The target was a DUF4837 family protein from Mucilaginibacter, or possibly one domain of it.

Target sequence: MLSASIRPYLLFLFVAITGFACKFQNPVDNQISFKSVVGINYTEVRRSFDTGLIFNKDGYQLEPIWKLMFYSDKWANVYNPDKDKFLKFAVTLDHDSIFNISGAWFKAMSITKDSLRFQVLKVEGKTVYYVKSNVYMTLYADNYIKNVLHTTAEELKKPLKKDSLYVVKRIAHIDASVDSFFAGRKPVQFISRNPLATVAKQEVQADVMNKWDRSEEYMFPEYTIHIKKAYERFSYSFWATVDKQGEIHYQKSMTYVFPEFEKSTNHTIKAIIDGYLKTYFQVIPGYTLGIPHNSAIVLNVIGDKKK

Starting minibinder, 66 residues: MKLRRAPFRQLNFMLEQVEKFLRRVLANAGKMSPEEFEKEMRKVERMYAILKEQFPEEFEYELRKR

In silico complex, binder last:
């Protein structure tokens, strides 16, 4: 009988059943193998949606971060950017062109000495959903980048012209209304002008499964602001947008507001924004590709009454 | 989005708002018909019921203090 405390050591052995053919596997010539690319160091240079763009309409940005080398069909070295080191992972070859590395499932679209192309797959329970994934990864061999393309991975990772044009078009659209927004890859910043006013941005706590995707930090940025010596005690939580000039626009309360208090609550929140927040903080708007634009934030604003 | 921070601080502020409303209703009771007063008191009861629903653990603790 295996206890929960023993399971990590079993994973540590890397003795996973890899490469075994499924009982129901047809005799199909397209079963993948990485043998032809063993020992080649690959760097991910692009991660894109099925549109070919690195951005979606809401401002989520796909960022290429993988570095990968296969030892065999059973083992690969994968760079972990959060730990700044390579880790060895078991490779599980499944049916057809599907494989697993590091708990992530992929479909191999292309395997060559110069490049790899993978579709990232979505898994719910034990079911893999091809049609639900719209994310594609392109990796180039490091020697191909250097000796054939005569460039660097960092240069190749830069947004393409079509990505920049999409962002400019989106920003032009969202700047037409304070109710429209796009996530700022560099989120809104509050810089205090007064020791009575403090701000803390909510940090997303990384877990083992979430090491790649810190998008919540810029997609849903949340700030807690304390105002000392306020005229009244208050505690409001609300959605707001911040335009490209750094002006805050109240959108919606995060907490239930009794109908009897709706007008007074809206008035008070707007007065806090125009009074305390405008006076006590420099507000720097969100930026994407160096361009300021309208973006959404969550604000928790707390006033401590002076004694 | 879920309310992740300081449920006690949020509840206490909302309780203060309800208590202010209640004091206003009581102060104006002489200017209301019995039916108007009862209507206003039902609003207060509804407000407490909603707070108990949204902050079940915190509400029970705060009521014991009061």
């Amino acid at each position: 009988m295996l206890s929960a405390s023993i399971r990590p050591y079993l994973l540590f052995l890397f003795v996973a059943i890899t490469g075994f053919a499924c009982k129901f596997q047809n005799p199909v010539d397209n079963q993948i193998s990485f043998k032809s690319v063993v020992g080649i160091n690959y760097t991910e240079v692009r991660r894109s949606f099925d549109t070919g763009l690195i951005f979606n309409k809401d401002g989520y940005q796909l960022e290429p971060i993988w570095k990968l080398m296969f030892y065999s069909d059973k083992w690969a070295n994968v760079y972990n950017p959060d730990k700044d080191k390579f880790l060895k992972f078991a490779v599980t070859l499944d049916h057809d062109s599907i494989f697993n590395i590091s708990g992530a499932w992929f479909k191999a679209m292309s395997i060559t000495k110069d490049s790899l192309r993978f579709q990232v797959l979505k898994v719910e329970g034990k079911t893999v959903y091809y049609v639900k994934s719209n994310v594609y990864m392109t990796l180039y061999a490091d020697n191909y980048i250097k000796n054939v393309l005569h460039t660097t991975a960092e240069e190749l990772k830069k947004p393409l012209k079509k990505d920049s044009l999409y962002v400019v078009k989106r920003i032009a659209h969202i700047d037409a209304s304070v109710d429209s927004f796009f996530a700022g890859r560099k989120p809104v910043q509050f810089i205090s002008r007064n020791p009575l006013a403090t701000v803390a941005k909510q940090e997303v706590q990384a877990d083992v499964m979430n090491k790649w995707d810190r998008s919540e930090e810029y997609m849903f940025p949340e700030y807690t602001i304390h105002i000392k010596k306020a005229y009244e005690r208050f505690s409001y939580s609300f959605w707001a947008t911040v335009d490209k000039q750094g002006e805050i626009h109240y959108q919606k309360s995060m907490t239930y507001v009794f109908p009897e208090f709706e007008k007074s609550t809206n008035h008070t929140i707007k007065a806090i924004i125009d009074g305390y927040l405008k006076t006590y903080f420099q507000v720097i708007p969100g930026y994407t590709l160096g361009i300021p634009h309208n973006s959404a934030i969550v604000l928790n604003v707390i006033g401590d009454k002076k004694k | 989005m879920k309310l992740r921070r300081a449920p006690f601080r949020q509840l206490n502020f909302m309780l203060e708002q309800v208590e202010k409303f209640l004091r206003r209703v009581l102060a104006n009771a002489g200017k209301m018909s019995p039916e108007e007063f009862e209507k206003e008191m039902r609003k207060v009861e509804r407000m407490y019921a909603i707070l108990k629903e949204q902050f079940p653990e915190e509400f029970e603790y705060e009521l014991r203090k009061r």

The site combined strands bearing S235, Y236 and I302 with loop residues including R233, M254, T255, F258, E260 and F261. Two binder helices lay against it, gathering hydrophobic side chains around the target's F258 and F261. All structures and binding outcomes here were computed, with no experimental measurements behind them. Each mutation was made in the working design, the best so far, and compared with it.

## Design 1: A to P at position 6

The binder's loop residue A6 had no steady target contact. With proline introduced, the prediction was tighter binding, and this became the working design. P6 rested against target T255, while binder R4 gained a salt bridge to target E222, plus packing and a backbone hydrogen bond with M254. Proline probably stiffened the loop in a useful shape.

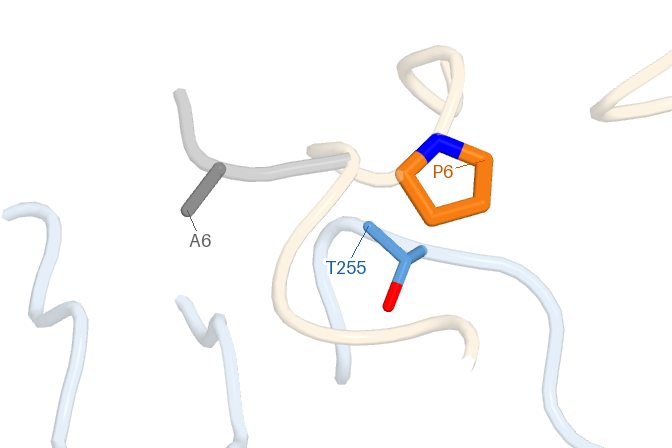
A to P at position 6 near target T255, with the old side chain gray, the new one orange and target residues blue. Here and below, any dashes link polar atoms that lie close in one sampled model; the text counts only contacts that most of the models share.

## Design 2: R to N at position 4

R4 tied the binder's loop to target E222 and M254. Asparagine was a predicted loss for binding. N4 made no steady contact, binder M1 left target W239, and binder L3 and P6 left T255. The short, neutral side chain apparently could not anchor the loop.

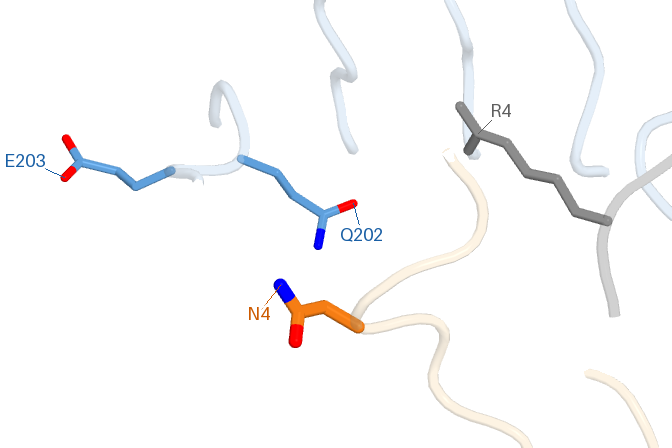
R to N at position 4, with target Q202 and E203.

## Design 3: F to Q at position 21

F21, in the binder's first helix, lay against target E260 and F261. Per the model, glutamine probably lowered affinity sharply. No reliable bound arrangement emerged, perhaps because a polar amide could not replace the packing between aromatic rings.

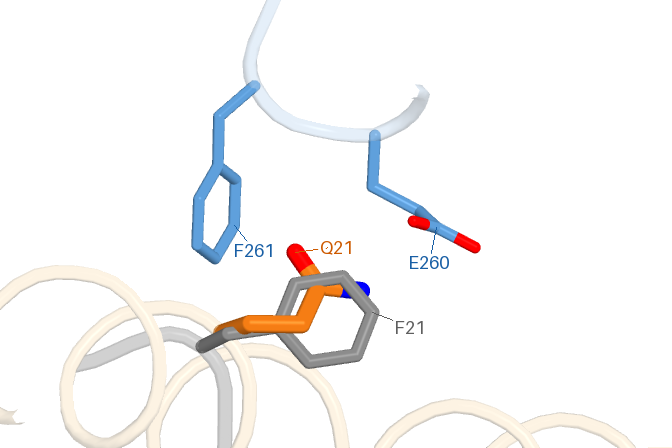
F to Q at position 21, with target E260 and F261.

## Design 4: K to Q at position 20

The binder's neighboring K20 only grazed target E232. With glutamine there, modelled binding was much looser, and the binder's placement became uncertain. So faint a contact did not explain this, though lost charge attraction may have contributed.

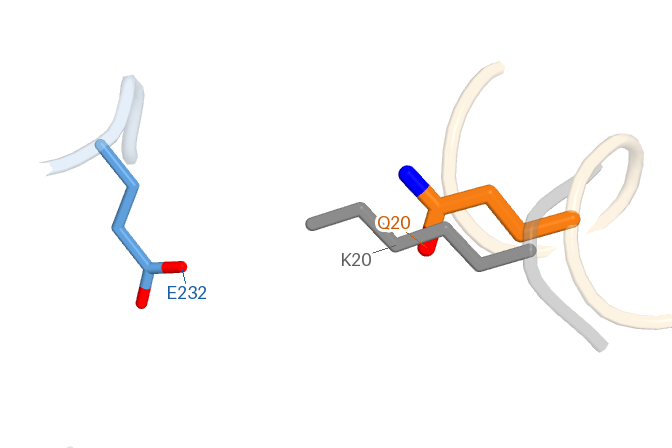
K to Q at position 20, with target E232.

## Design 5: F to H at position 21

This mutation put a different ring where binder F21 met target E260 and F261. It was a large predicted loss for binding, leaving no dependable model of the complex. Histidine, like glutamine, is smaller and more polar than phenylalanine, suggesting that the position needed hydrophobic bulk.

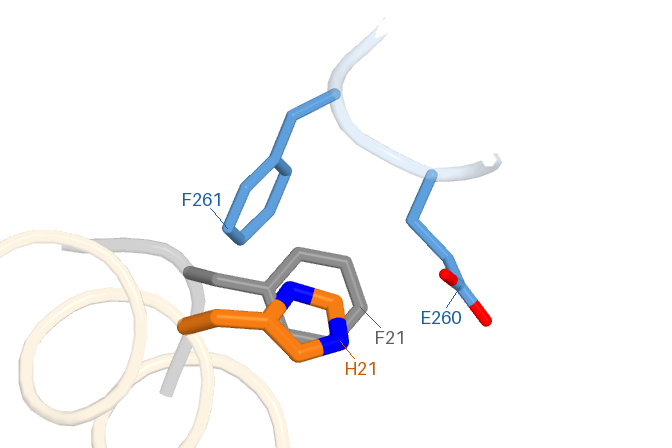
F to H at position 21, with target E260 and F261.

## Design 6: R to K at position 4

Binder R4 paired with target E222 and held M254 through packing and a backbone hydrogen bond. Per the model, lysine probably lowered affinity. K4 kept the charge and all those interactions, so the contacts did not explain the drop.

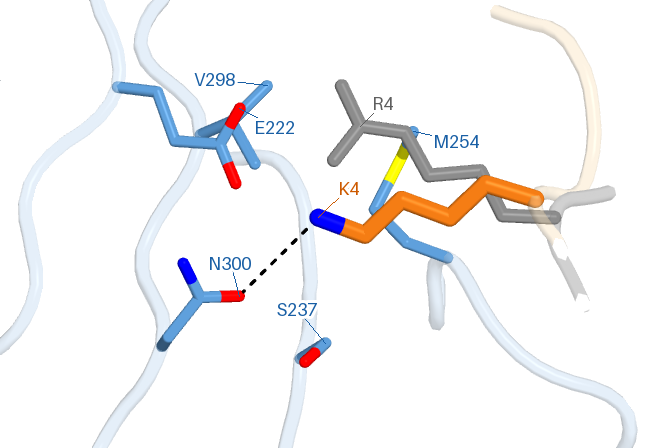
R to K at position 4, with target E222, S237, M254, V298 and N300.

## Design 7: R to L at position 9

R9, in the binder's first helix, leaned on target I302. Introducing leucine gave far looser predicted binding and no trustworthy placement. Although leucine suits a hydrophobic neighbor, arginine's reach or charge may have mattered more.

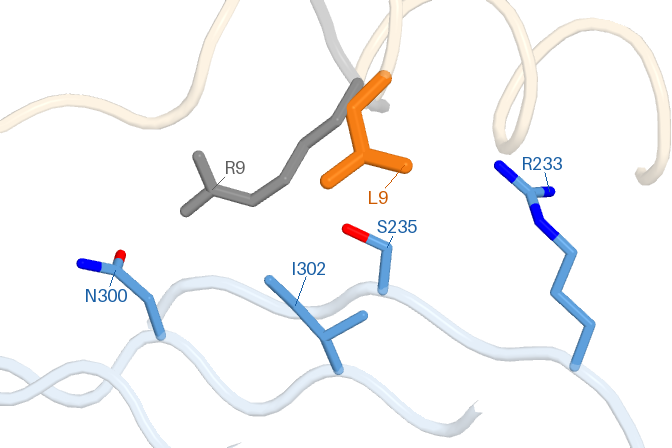
R to L at position 9, with target R233, S235, N300 and I302.

## Design 8: F to Q at position 13

F13, in the binder's first helix, covered target R233 through Y236. Glutamine was a predicted gain for binding and joined P6 in the working design. Q13 still touched target Y236 and hydrogen-bonded to the backbone of S235, suggesting that this strand preferred a polar partner.

Binder R9, Q10 and M14 also gained packing against target S235, T255 and F258, respectively. Binder Q10 lost its hydrogen bond to target S237, and binder E16 its salt bridge to R233.

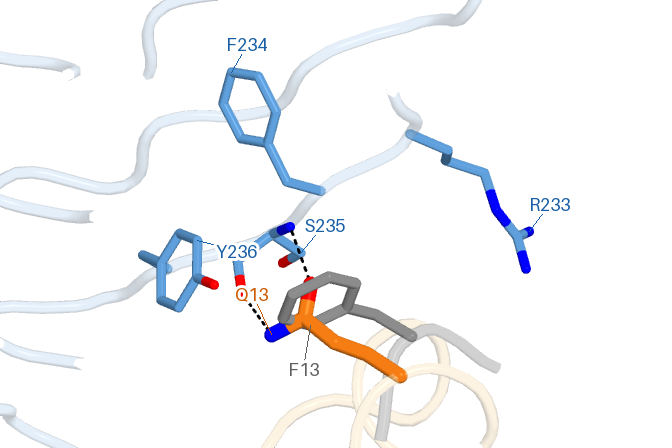
F to Q at position 13, with target R233, F234, S235 and Y236.

## Design 9: R to Y at position 9

Binder R9 now touched target S235 and I302. Per the model, tyrosine probably reduced affinity. Y9 retained both contacts, while binder Q10 traded packing against target T255 for a hydrogen bond to S237. Together with the leucine result, this suggested a role for arginine's positive charge.

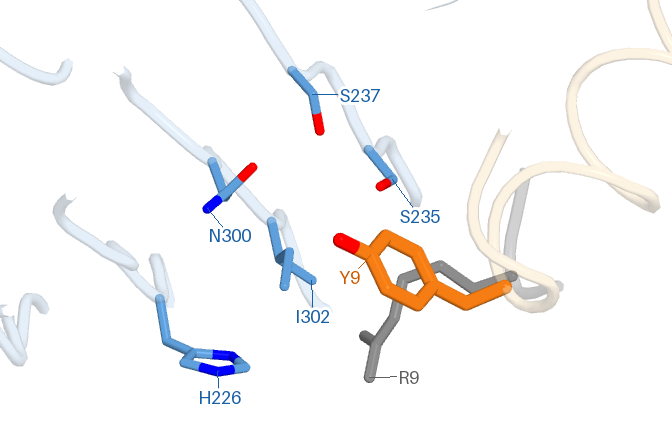
R to Y at position 9, with target H226, S235, S237, N300 and I302.

## Design 10: K to Q at position 43

K43, in the binder's second helix, rested against target E260. With glutamine introduced, computed binding was much looser, and the binder could not be placed reliably. The lysine's charge may have complemented the glutamate even without a salt bridge.

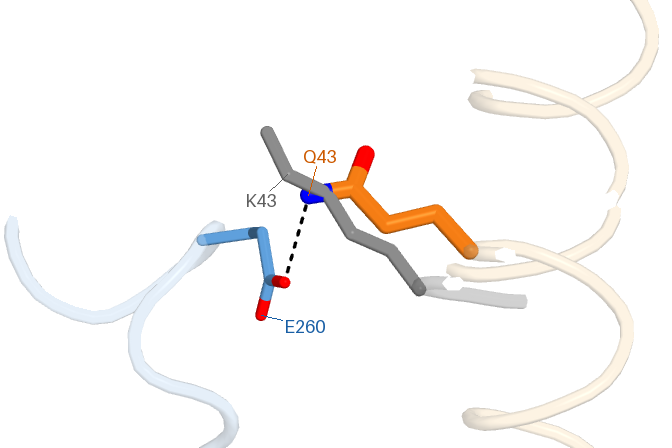
K to Q at position 43, with target E260.

## Design 11: K to A at position 43

Alanine trimmed away most of the binder side chain that met target E260. It was a large predicted loss for binding, again with an uncertain complex. Both replacements removed the positive charge, a plausible common cause.

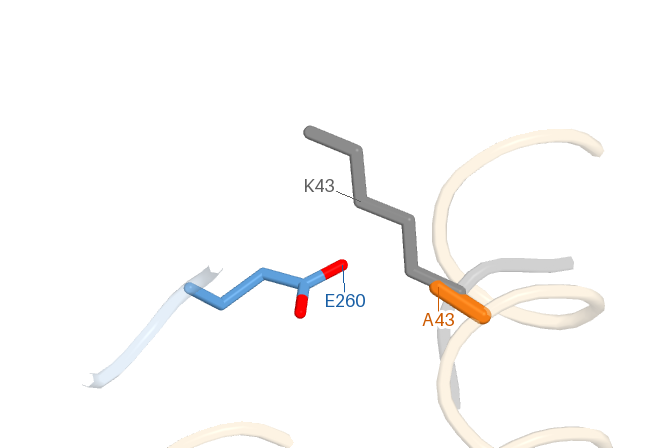
K to A at position 43, with target E260.

## Design 12: R to K at position 4, alongside Q13

Binder R4 still engaged target E222 and M254. Per the model, lysine probably lowered affinity steeply in this background. K4 had no steady contact, binder Q10 and V18 lost packing against target T255 and F258, respectively, and binder R9 picked up R233. Arginine's broad guanidinium group may have anchored the loop more securely than either lysine or asparagine.

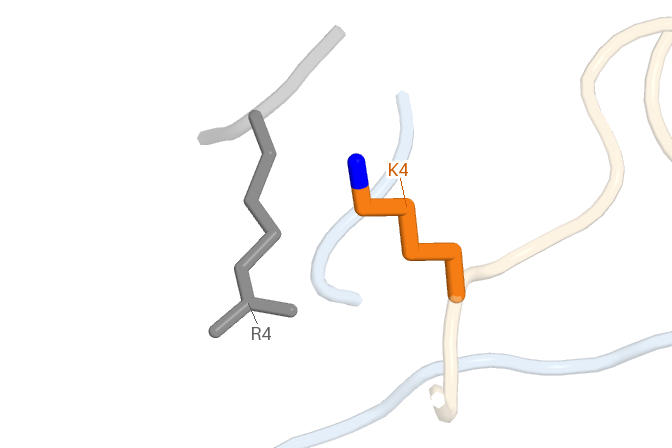
R to K at position 4, with no target residue close enough to draw.

## Design 13: V to L at position 18

V18, in the binder's first helix, sat against target F258. Introducing leucine gave much looser predicted binding, without a credible bound structure. The larger side chain may have crowded the hydrophobic cluster around that ring.

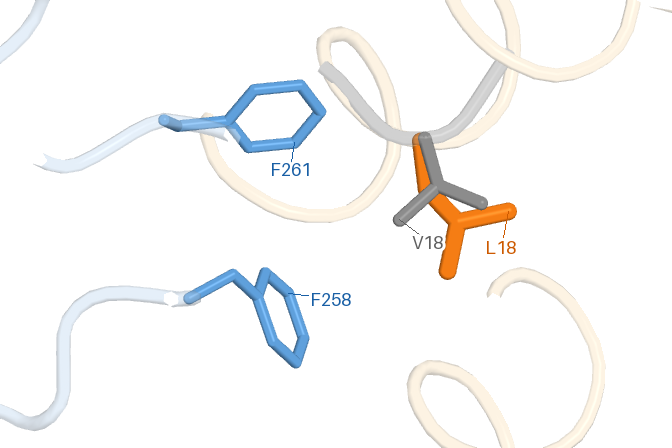
V to L at position 18, with target F258 and F261.

## Design 14: Q to E at position 13

Binder Q13 touched target Y236 and hydrogen-bonded to the S235 backbone. Glutamate was a large predicted loss for binding. E13 kept a bond to that backbone, formed a salt bridge with target R233 and touched F234 instead of Y236, while binder Q10 lost its packing against T255. Partly burying a charge may have cost more than the salt bridge returned.

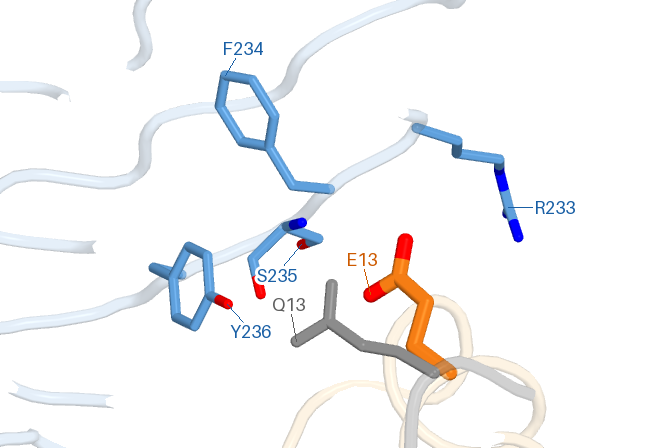
Q to E at position 13, with target R233, F234, S235 and Y236.

## Design 15: P to E at position 56

P56, in the binder's second helix, made no lasting target contact. With glutamate there, predicted binding was tighter, and the mutation entered the working design. E56 had no steady contact either, so the effect was probably indirect, perhaps from removing a helix-disrupting proline.

Binder Q10 gained hydrogen bonds to target S235 and S237, and binder E16 recovered its salt bridge to R233. Packing was lost between binder Q10 and target T255, and between binder I50 and target Y256.

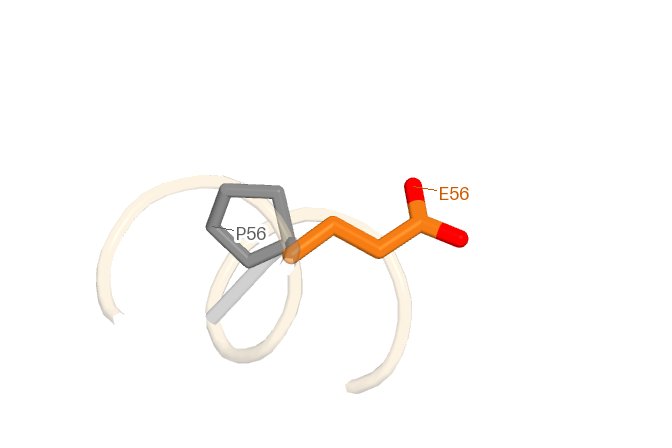
P to E at position 56, with no target residue close enough to draw.

## Design 16: I to V at position 50

I50, in the binder's second helix, touched target F258. Per the model, valine probably left affinity about the same, and it was not carried forward. V50 contacted both target Y256 and F258, suggesting that a slightly smaller hydrophobic group sufficed.

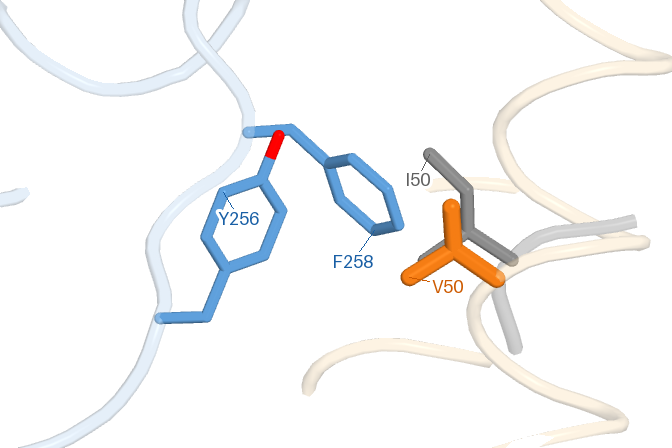
I to V at position 50, with target Y256 and F258.

## Design 17: P to S at position 6

The binder's loop residue P6 lay against target T255. Serine was a large predicted loss for binding, leaving the bound arrangement unresolved. Like the original alanine, it lacked the ring that presumably held the loop in shape.

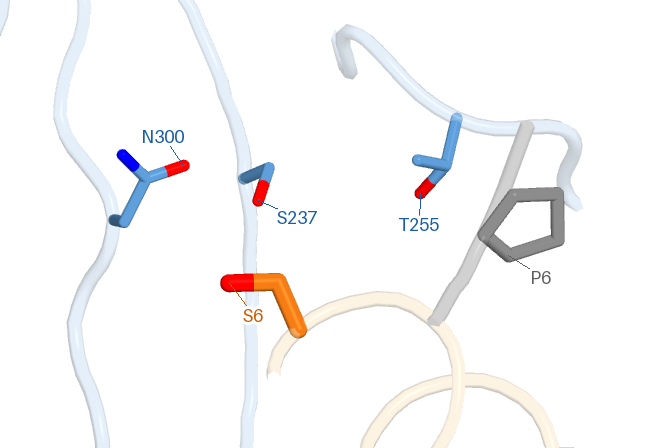
P to S at position 6, with target S237, T255 and N300.

## The final design

Design 15 was the best overall, with far better predicted binding than the start. It carried A to P at position 6, F to Q at position 13 and P to E at position 56.

Final sequence: MKLRRPPFRQLNQMLEQVEKFLRRVLANAGKMSPEEFEKEMRKVERMYAILKEQFEEEFEYELRKR

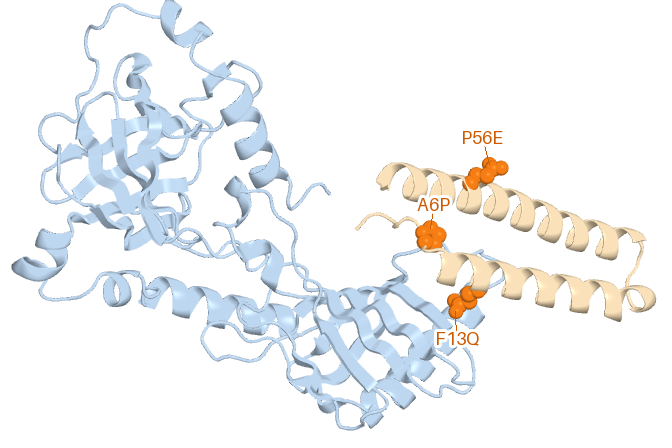
The final complex, with the target pale blue, the binder pale orange and the side chains that differ from the start as orange spheres.

## What this target wanted

The predictions favored a binder loop anchored by arginine at 4, against target E222 and M254, and proline at 6, against T255. Along the target's strands, they favored arginine at 9 and neutral glutamine at 13. In the final complex, binder R9 also formed a salt bridge with target D304, while the unmutated Q10 and E16 supplied further polar contacts.

Around target F258 and F261, the preferred binder surface was hydrophobic: valine at 18, phenylalanine at 21 and isoleucine or valine at 50, supported by the untested M14, M47 and L51. Binder K43 and R46 offered positive charge to target E260. Away from the interface, glutamate was favored over proline at 56.

The predictions argued against replacing binder R4, even with lysine, or giving up P6. They also disfavored removing positive charge at 9, 20 or 43, placing an acid at 13, enlarging 18 to leucine, and making 21 polar.